Side-chain edits in a minibinder designed against a Corynebacterium DUF2218 domain-containing protein

Target sequence: MTTESTAHVITDRPGRYGKQLTSHLGRRLQSSWDAEAEHGQITFGGEEFSGGLVGEVTLTAAEGTLLLELTTEEQHVEQIESVVGRHLVGFGKKDELNVSFERSNGTAGTSYTAADAPGPKPREER

Starting binder, 63 residues: MDKEEIEEMYEELYKDYLLVKNNQHRFSDKDILDYISYIKSIEENEKFEEIIEMAYQILKERQ

Backbone model:
């Protein structure tokens, strides 16, 4: 079952982050970024390194916001949200980005902050 | 990545390095190797290689 997931990321630098995320994921995934239009896309094509994720992401920079639109299957949506959201908040730690996804299928989307960024997490006392 | 992006990312990576170095008992060898792998995934450049080498030095000292 195909679903859509959307996040509106508030930032004064939406083009910067759209380009940065597209470039980073584009090292291993098919992607494009149109600097004049400030619009791009990233395609998950079922690659083994991603765990077989399939879906499309579009990124649109507008004044004060970066619009993220995911189109994928229900079984992939949470993991794609995680890949996109965690990397974006990692790149945007200085700006304290928040990414919250809303899904068309009525289920709760995931949300990400700087605490969710990739990076070393200290273990609890053990 | 352009120069400004590299510098901003380096600052955040270096903070992560200091967290590991100053709290080594709270991180496994795998945690440190995963951190190194993440840095490598971002971009190949001299500043990121510096952090990678420093993180490997932590692993070496734990032997």

The site combined a helical surface, rich in arginine and lysine and containing F91, with a proline-rich loop near the target's C-terminus. The binder faced it with two helices and the loop between them. All structures and binding effects described here were computed, not measured. Each variant was compared with the parent sequence, meaning the best design up to that point.

(1) E8D and D16Y altered the binder's first helix, where E8 formed salt bridges with target R13, R16 and K94, and D16 paired with target K93 while resting on target P120. The predicted interface was far less stable. No reliable pose emerged, and the two edits could not be judged separately.

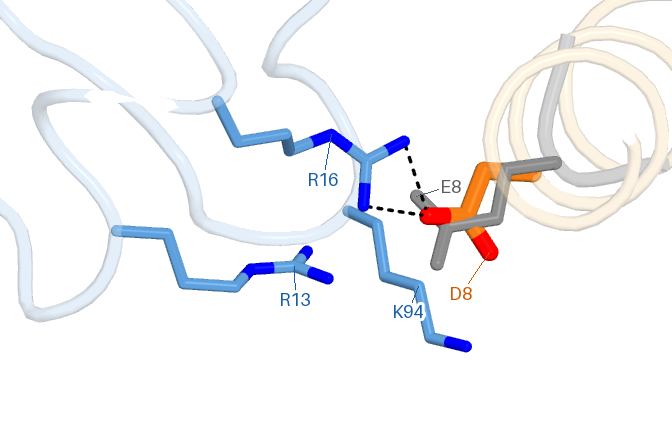
E8D beside target R13, R16 and K94, with the old side chain gray, the new one orange and target residues blue. Dashes in these pictures mark polar contacts in a single prediction; the text counts only contacts that most of the models share.

(2) E12L replaced a first-helix glutamate that lay against target K93. It made predicted binding essentially no different, and was not kept. Leucine met the same lysine, suggesting that this contact did not require a charge.

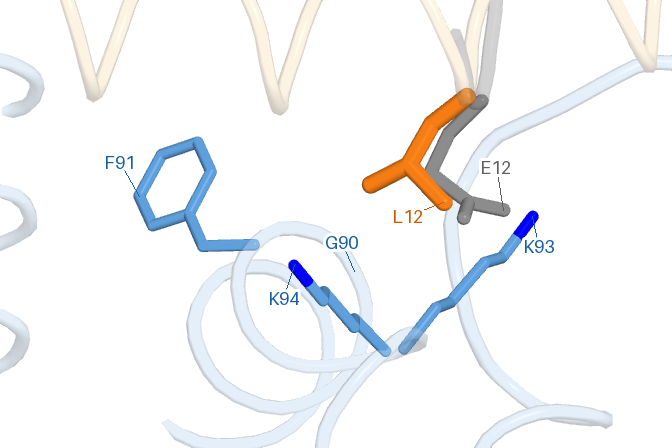
E12L with target G90, F91, K93 and K94.

(3) E8D shortened the acid bridging target R13, R16 and K94, while Y35F removed the hydroxyl from a second-helix ring lying on target P120. The mutant was expected to bind more avidly and became the parent sequence. D8 kept all three bridges and also packed against K94, and F35 stayed on P120. Binder E4, E5 and E11 gained contacts with target R13, Q20 and K94, respectively. A closer fit of the acidic helix may have helped, although neither edit could be credited alone.

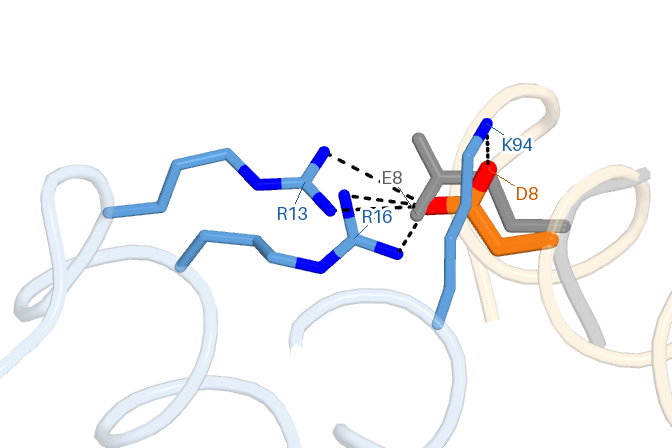
E8D with target R13, R16 and K94.

(4) D16Y replaced the aspartate touching target K93 and P120, and I42F enlarged a loop residue whose backbone hydrogen-bonded to target R27. Together they rendered the binder far less potent in the prediction, with no dependable pose. Suspicion fell on D16Y, which removed a salt bridge and was shared with variant 1.

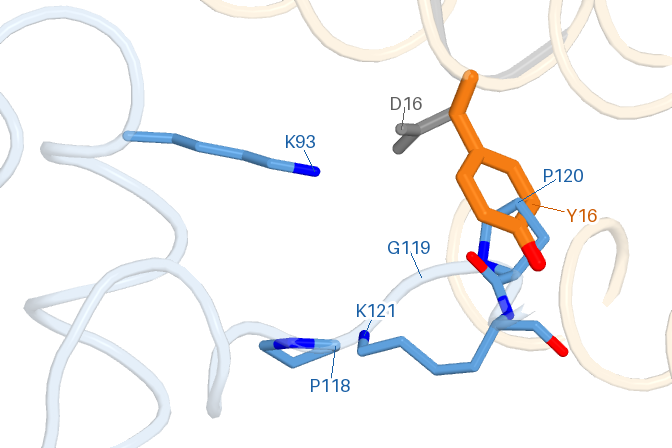
D16Y overlaid on the parent's pose, with target K93 and P118 to K121.

(5) F35L removed the ring on target P120, and E43K reversed the charge of a loop residue that only grazed target R27. The modelled interface was much less stable, and the binder could not be placed with confidence. Leucine may have covered the proline poorly, or lysine may have been repelled by the arginine.

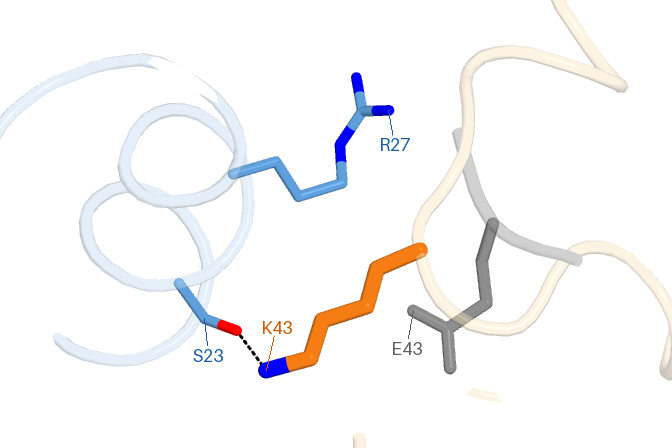
E43K with target S23 and R27.

(6) M9F changed the first-helix methionine against target F91, and F27I changed the loop phenylalanine spanning target P120, K121 and P122. The pair made predicted binding far weaker and left the pose uncertain. Rigid phenylalanine might not fit where methionine could flex, and branched isoleucine offers prolines no flat face.

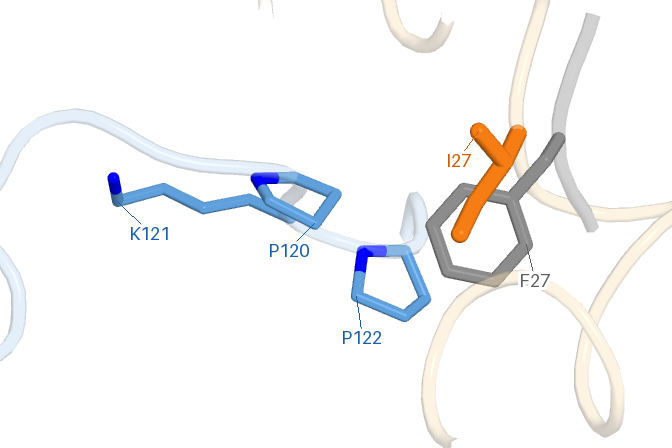
F27I with target P120, K121 and P122.

(7) D16Y, S41T and I42F were combined. Binder D16 had contacted target K93 and P120, while the backbone at binder positions 41 and 42 lay by target R27. The mutant was expected to bind far less avidly. In a shifted pose, Y16 lay on target P118 and G119 and hydrogen-bonded to the P120 backbone. T41 hydrogen-bonded to target H24 and H87, and F42 packed against target H24 and F91. These gains apparently did not offset the loss of D16's bridge to K93 and of the bridges from binder E4 and D8 to target R13.

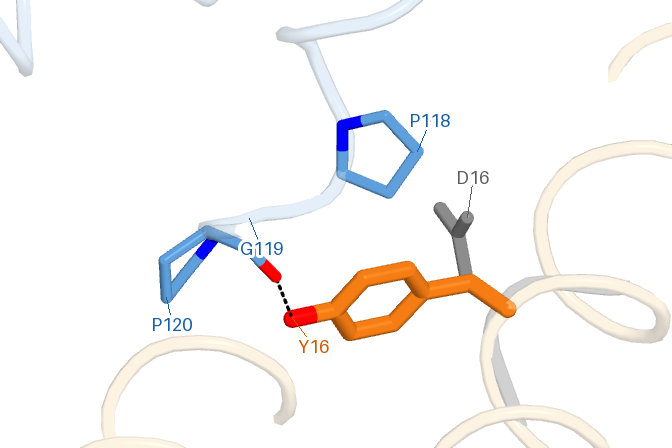
D16Y with target P118, G119 and P120, the parent overlaid on the variant's pose.

(8) I6K placed a charge at a first-helix position with no persistent target contact. It rendered the binder less potent in the model. Lysine made no lasting contact either, so the interface offered no explanation; the isoleucine may have supported the binder's own fold.

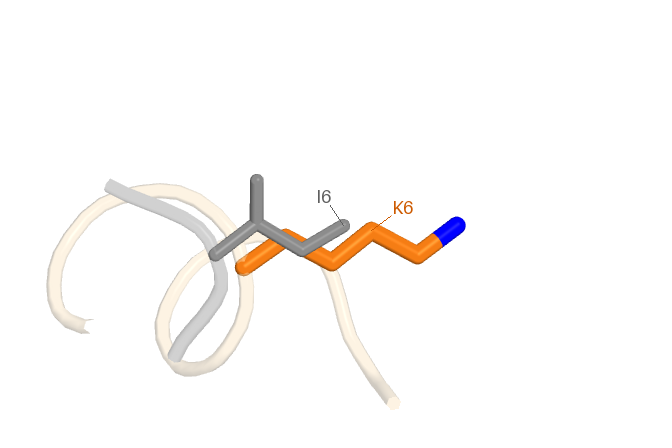
I6K, with no target residue near enough to be drawn.

(9) D16H replaced the acid beside target K93 and P120, and F27Y added a hydroxyl to the ring on target P120 to P122. The computed interface was far less stable, with no credible pose. Histidine cannot supply aspartate's negative charge, which may explain the result, although the hydroxyl could also have contributed.

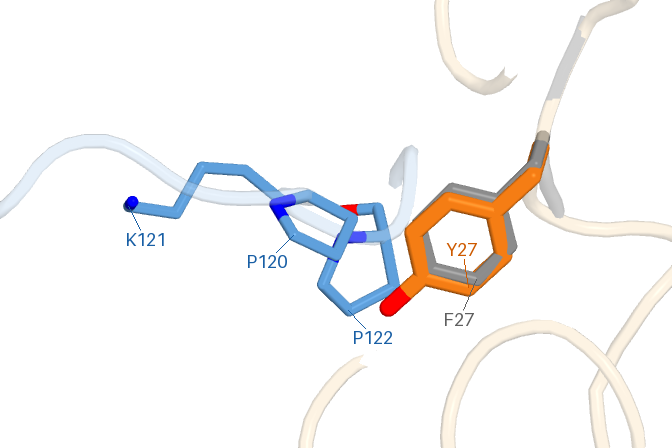
F27Y overlaid on the parent's pose, with target P120, K121 and P122.

(10) E5D shortened a first-helix glutamate lying against target Q20, and E12Q neutralized the one against target K93 and K94. They made predicted binding much weaker. D5 bridged to target R16, and Q12 kept the K93 contact while hydrogen-bonding to the backbone of target F91, but binder D8 no longer packed on K94. These modest changes did not readily explain so large a decline, and variant 2 argued against blaming the lost charge alone.

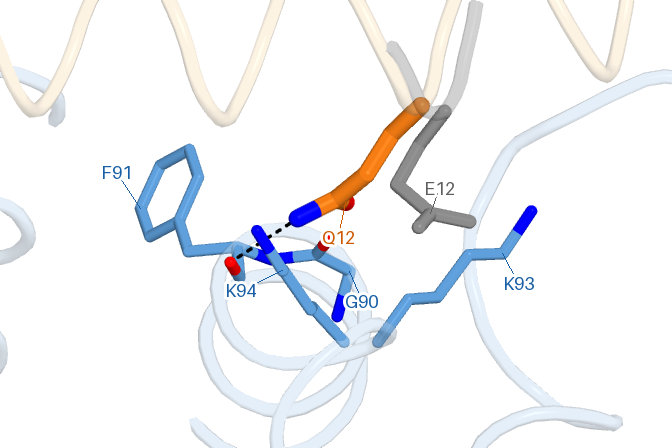
E12Q with target G90, F91, K93 and K94.

(11) Y14E, at a first-helix position without steady target contact, accompanied D16Y and I42F, at the residues touching target K93 and P120, and target R27, respectively. The mutant was expected to bind much less avidly, and its placement was unresolved. The other two edits had already fared similarly, so little could be learned about Y14E.

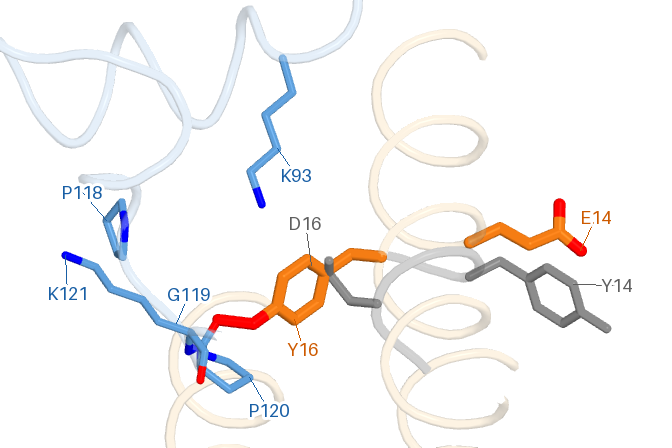
D16Y and Y14E with target K93 and P118 to K121.

(12) S28E lengthened a loop serine that, in the parent sequence, scarcely reached target R123. It rendered the binder more potent in the prediction and was carried forward. E28 both packed against R123 and formed a salt bridge with it, so added reach and a complementary charge were the likely causes.

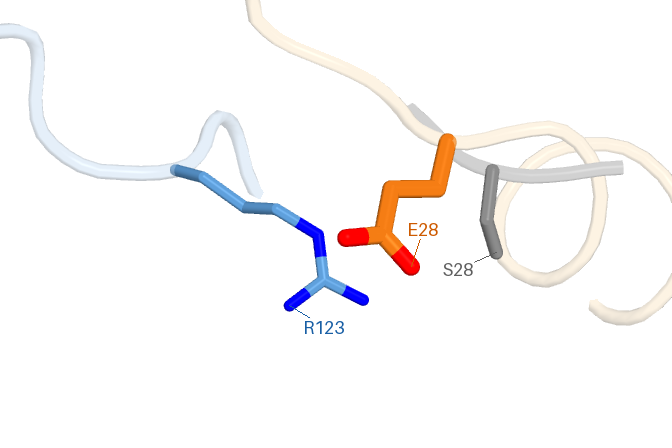
S28E with target R123.

(13) D16Y alone replaced the aspartate contacting target K93 and P120. The predicted interface was far less stable, and no trustworthy pose was found. This edit was therefore sufficient for a large loss, probably because it removed the salt bridge and put a bulky ring against the target's loop.

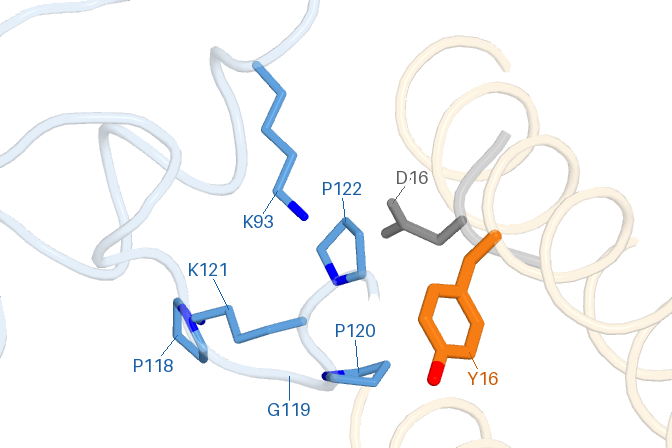
D16Y with target K93 and P118 to P122.

(14) D2Y and D16W removed the acids paired with target K19 and K93, respectively. R26H shortened a loop arginine that lay on target P122 and E125 and hydrogen-bonded to the backbone of target R123. The three edits made computed binding far weaker, without a convincing pose. Another ring at binder position 16 may have sufficed, leaving the other edits' effects unknown.

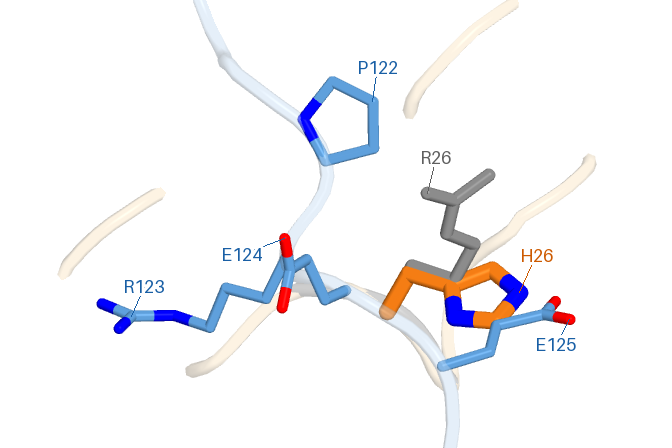
R26H overlaid on the parent's pose, with target P122 to E125.

(15) R26W, F27Y and Y38F all altered residues facing the target's proline-rich loop: R26 at P122, R123 and E125, F27 at P120 to P122, and second-helix Y38 at P118. The mutant was expected to bind far less avidly and had no well-defined pose. Tryptophan may have been unable to reproduce arginine's hydrogen bonding, but no edit was isolated.

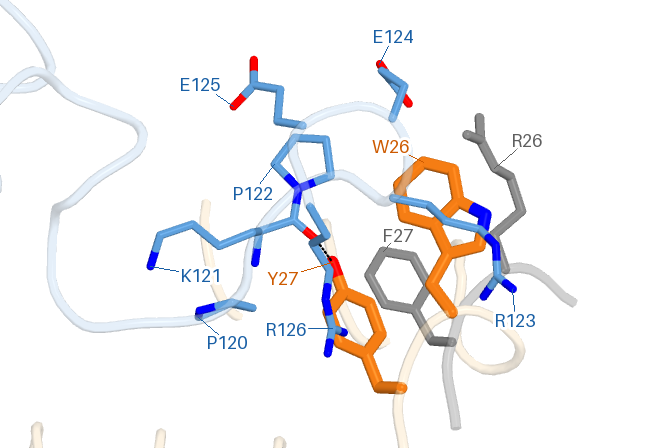
R26W and F27Y with target P120 to R126.

(16) D16Y and I42F were applied to the parent sequence now carrying E28, changing the residue at target K93 and P120 and the one at target R27. They rendered the binder much less potent in the model, again with no secure pose. In light of variant 13, D16Y could account for this alone.

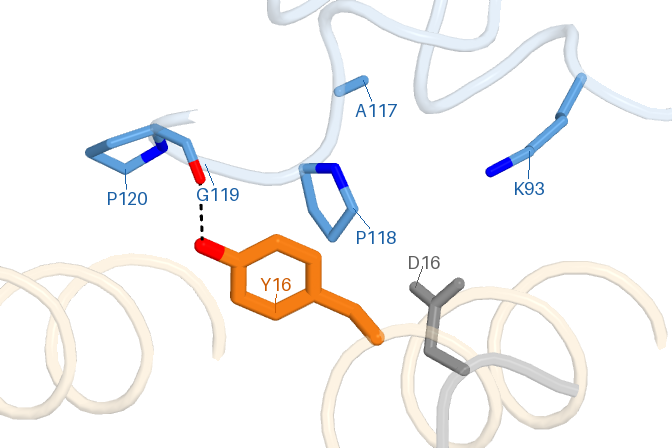
D16Y with target K93 and A117 to P120.

(17) E12I replaced the glutamate against target K93 and K94, S41T enlarged a second-helix serine that only brushed target H24 and R27, and I42F changed the residue whose backbone bonded to R27. The predicted interface was more stable, and all three edits entered the parent sequence. I12 retained the K93 contact, T41 hydrogen-bonded to H24 and, through its backbone, to R27, and F42 packed against H24 and target F91. Binder H25 and E43 gained packing on target E125 and R27, although binder D8 lost its bridge to target R13 and its packing on K94. Better coverage of H24 and F91 probably helped, a benefit that D16Y may have masked in variant 7, but individual contributions remained unresolved.

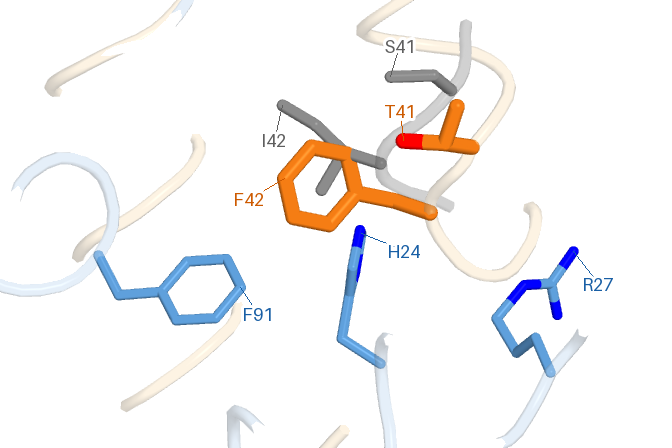
I42F and S41T with target H24, R27 and F91.

(18) E4R, E5F and L19M altered the first helix, where E4 bridged target R13 and R16, E5 bridged target K19 and touched target Q20, and L19 lay at the margin of target P120 and P122. They made predicted binding weaker. F5 packed against target R16, Q20 and F91, and M19 against both prolines, but R4 brought a positive charge close to R13. Lost salt bridges and repulsion probably outweighed the added packing.

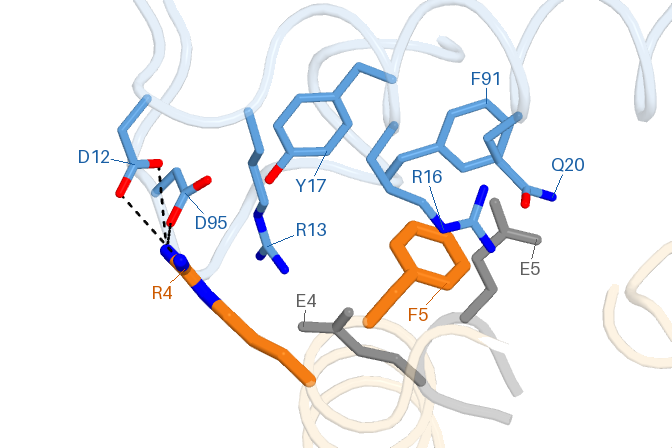
E5F and E4R with target residues including R13, R16, Q20 and F91.

(19) R26L, F27H and E43M changed the loop residues contacting target P122, R123 and E125, target P120 to P122, and target R27, respectively. The mutant was expected to bind far less avidly. L26 kept the backbone pairing with R123 but lost arginine's additional hydrogen bond. H27 hydrogen-bonded to the K121 backbone but left P120, and M43 moved to target H24. Both L26 and binder H25 lost contact with E125, so a looser hold on the target's loop was a plausible cause.

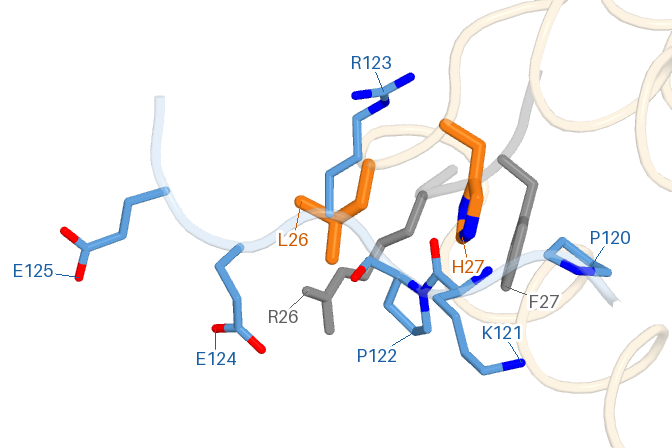
R26L and F27H with target P120 to E125.

The best design was variant 17, which carried E8D, E12I, S28E, Y35F, S41T and I42F. Its interface was modelled with confidence, and its predicted binding was far better than that of the starting binder.

Final sequence: MDKEEIEDMYEILYKDYLLVKNNQHRFEDKDILDFISYIKTFEENEKFEEIIEMAYQILKERQ

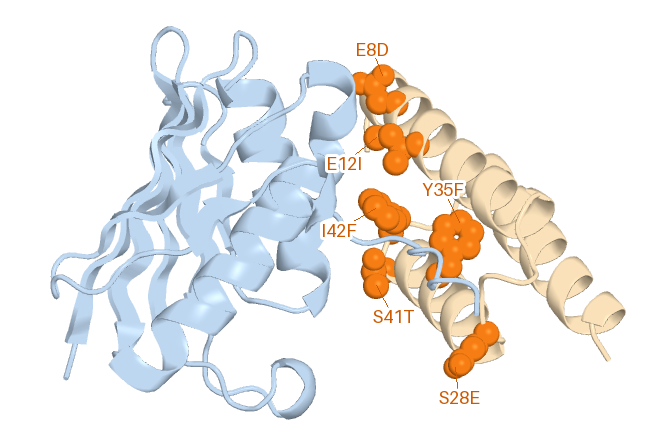
The final complex, with the target pale blue, the binder pale orange and side chains that differ from the start as orange spheres.

The predictions favored acids at binder positions 4, 5, 8 and 16, facing target R13, R16, K19, K93 and K94, and at 28 and 31, facing target R123. The evidence was clearest for keeping D16 and introducing E28, whereas position 12 accepted an aliphatic side chain. The target's proline-rich loop was best served by aromatic rings at binder positions 27, 35 and 38, with V20 against P120 and with H25 and R26 holding the stretch from P122 to E125. Binder M9 and F42 covered target F91, and T41 supplied a hydrogen bond to target H24.

The predictions disfavored tyrosine at binder position 16 and lysine at position 6. With less certainty, because these edits came in combinations, they also argued against other rings at 16, positive charges at 4 and 43, leucine at 35, and replacement of R26 or F27.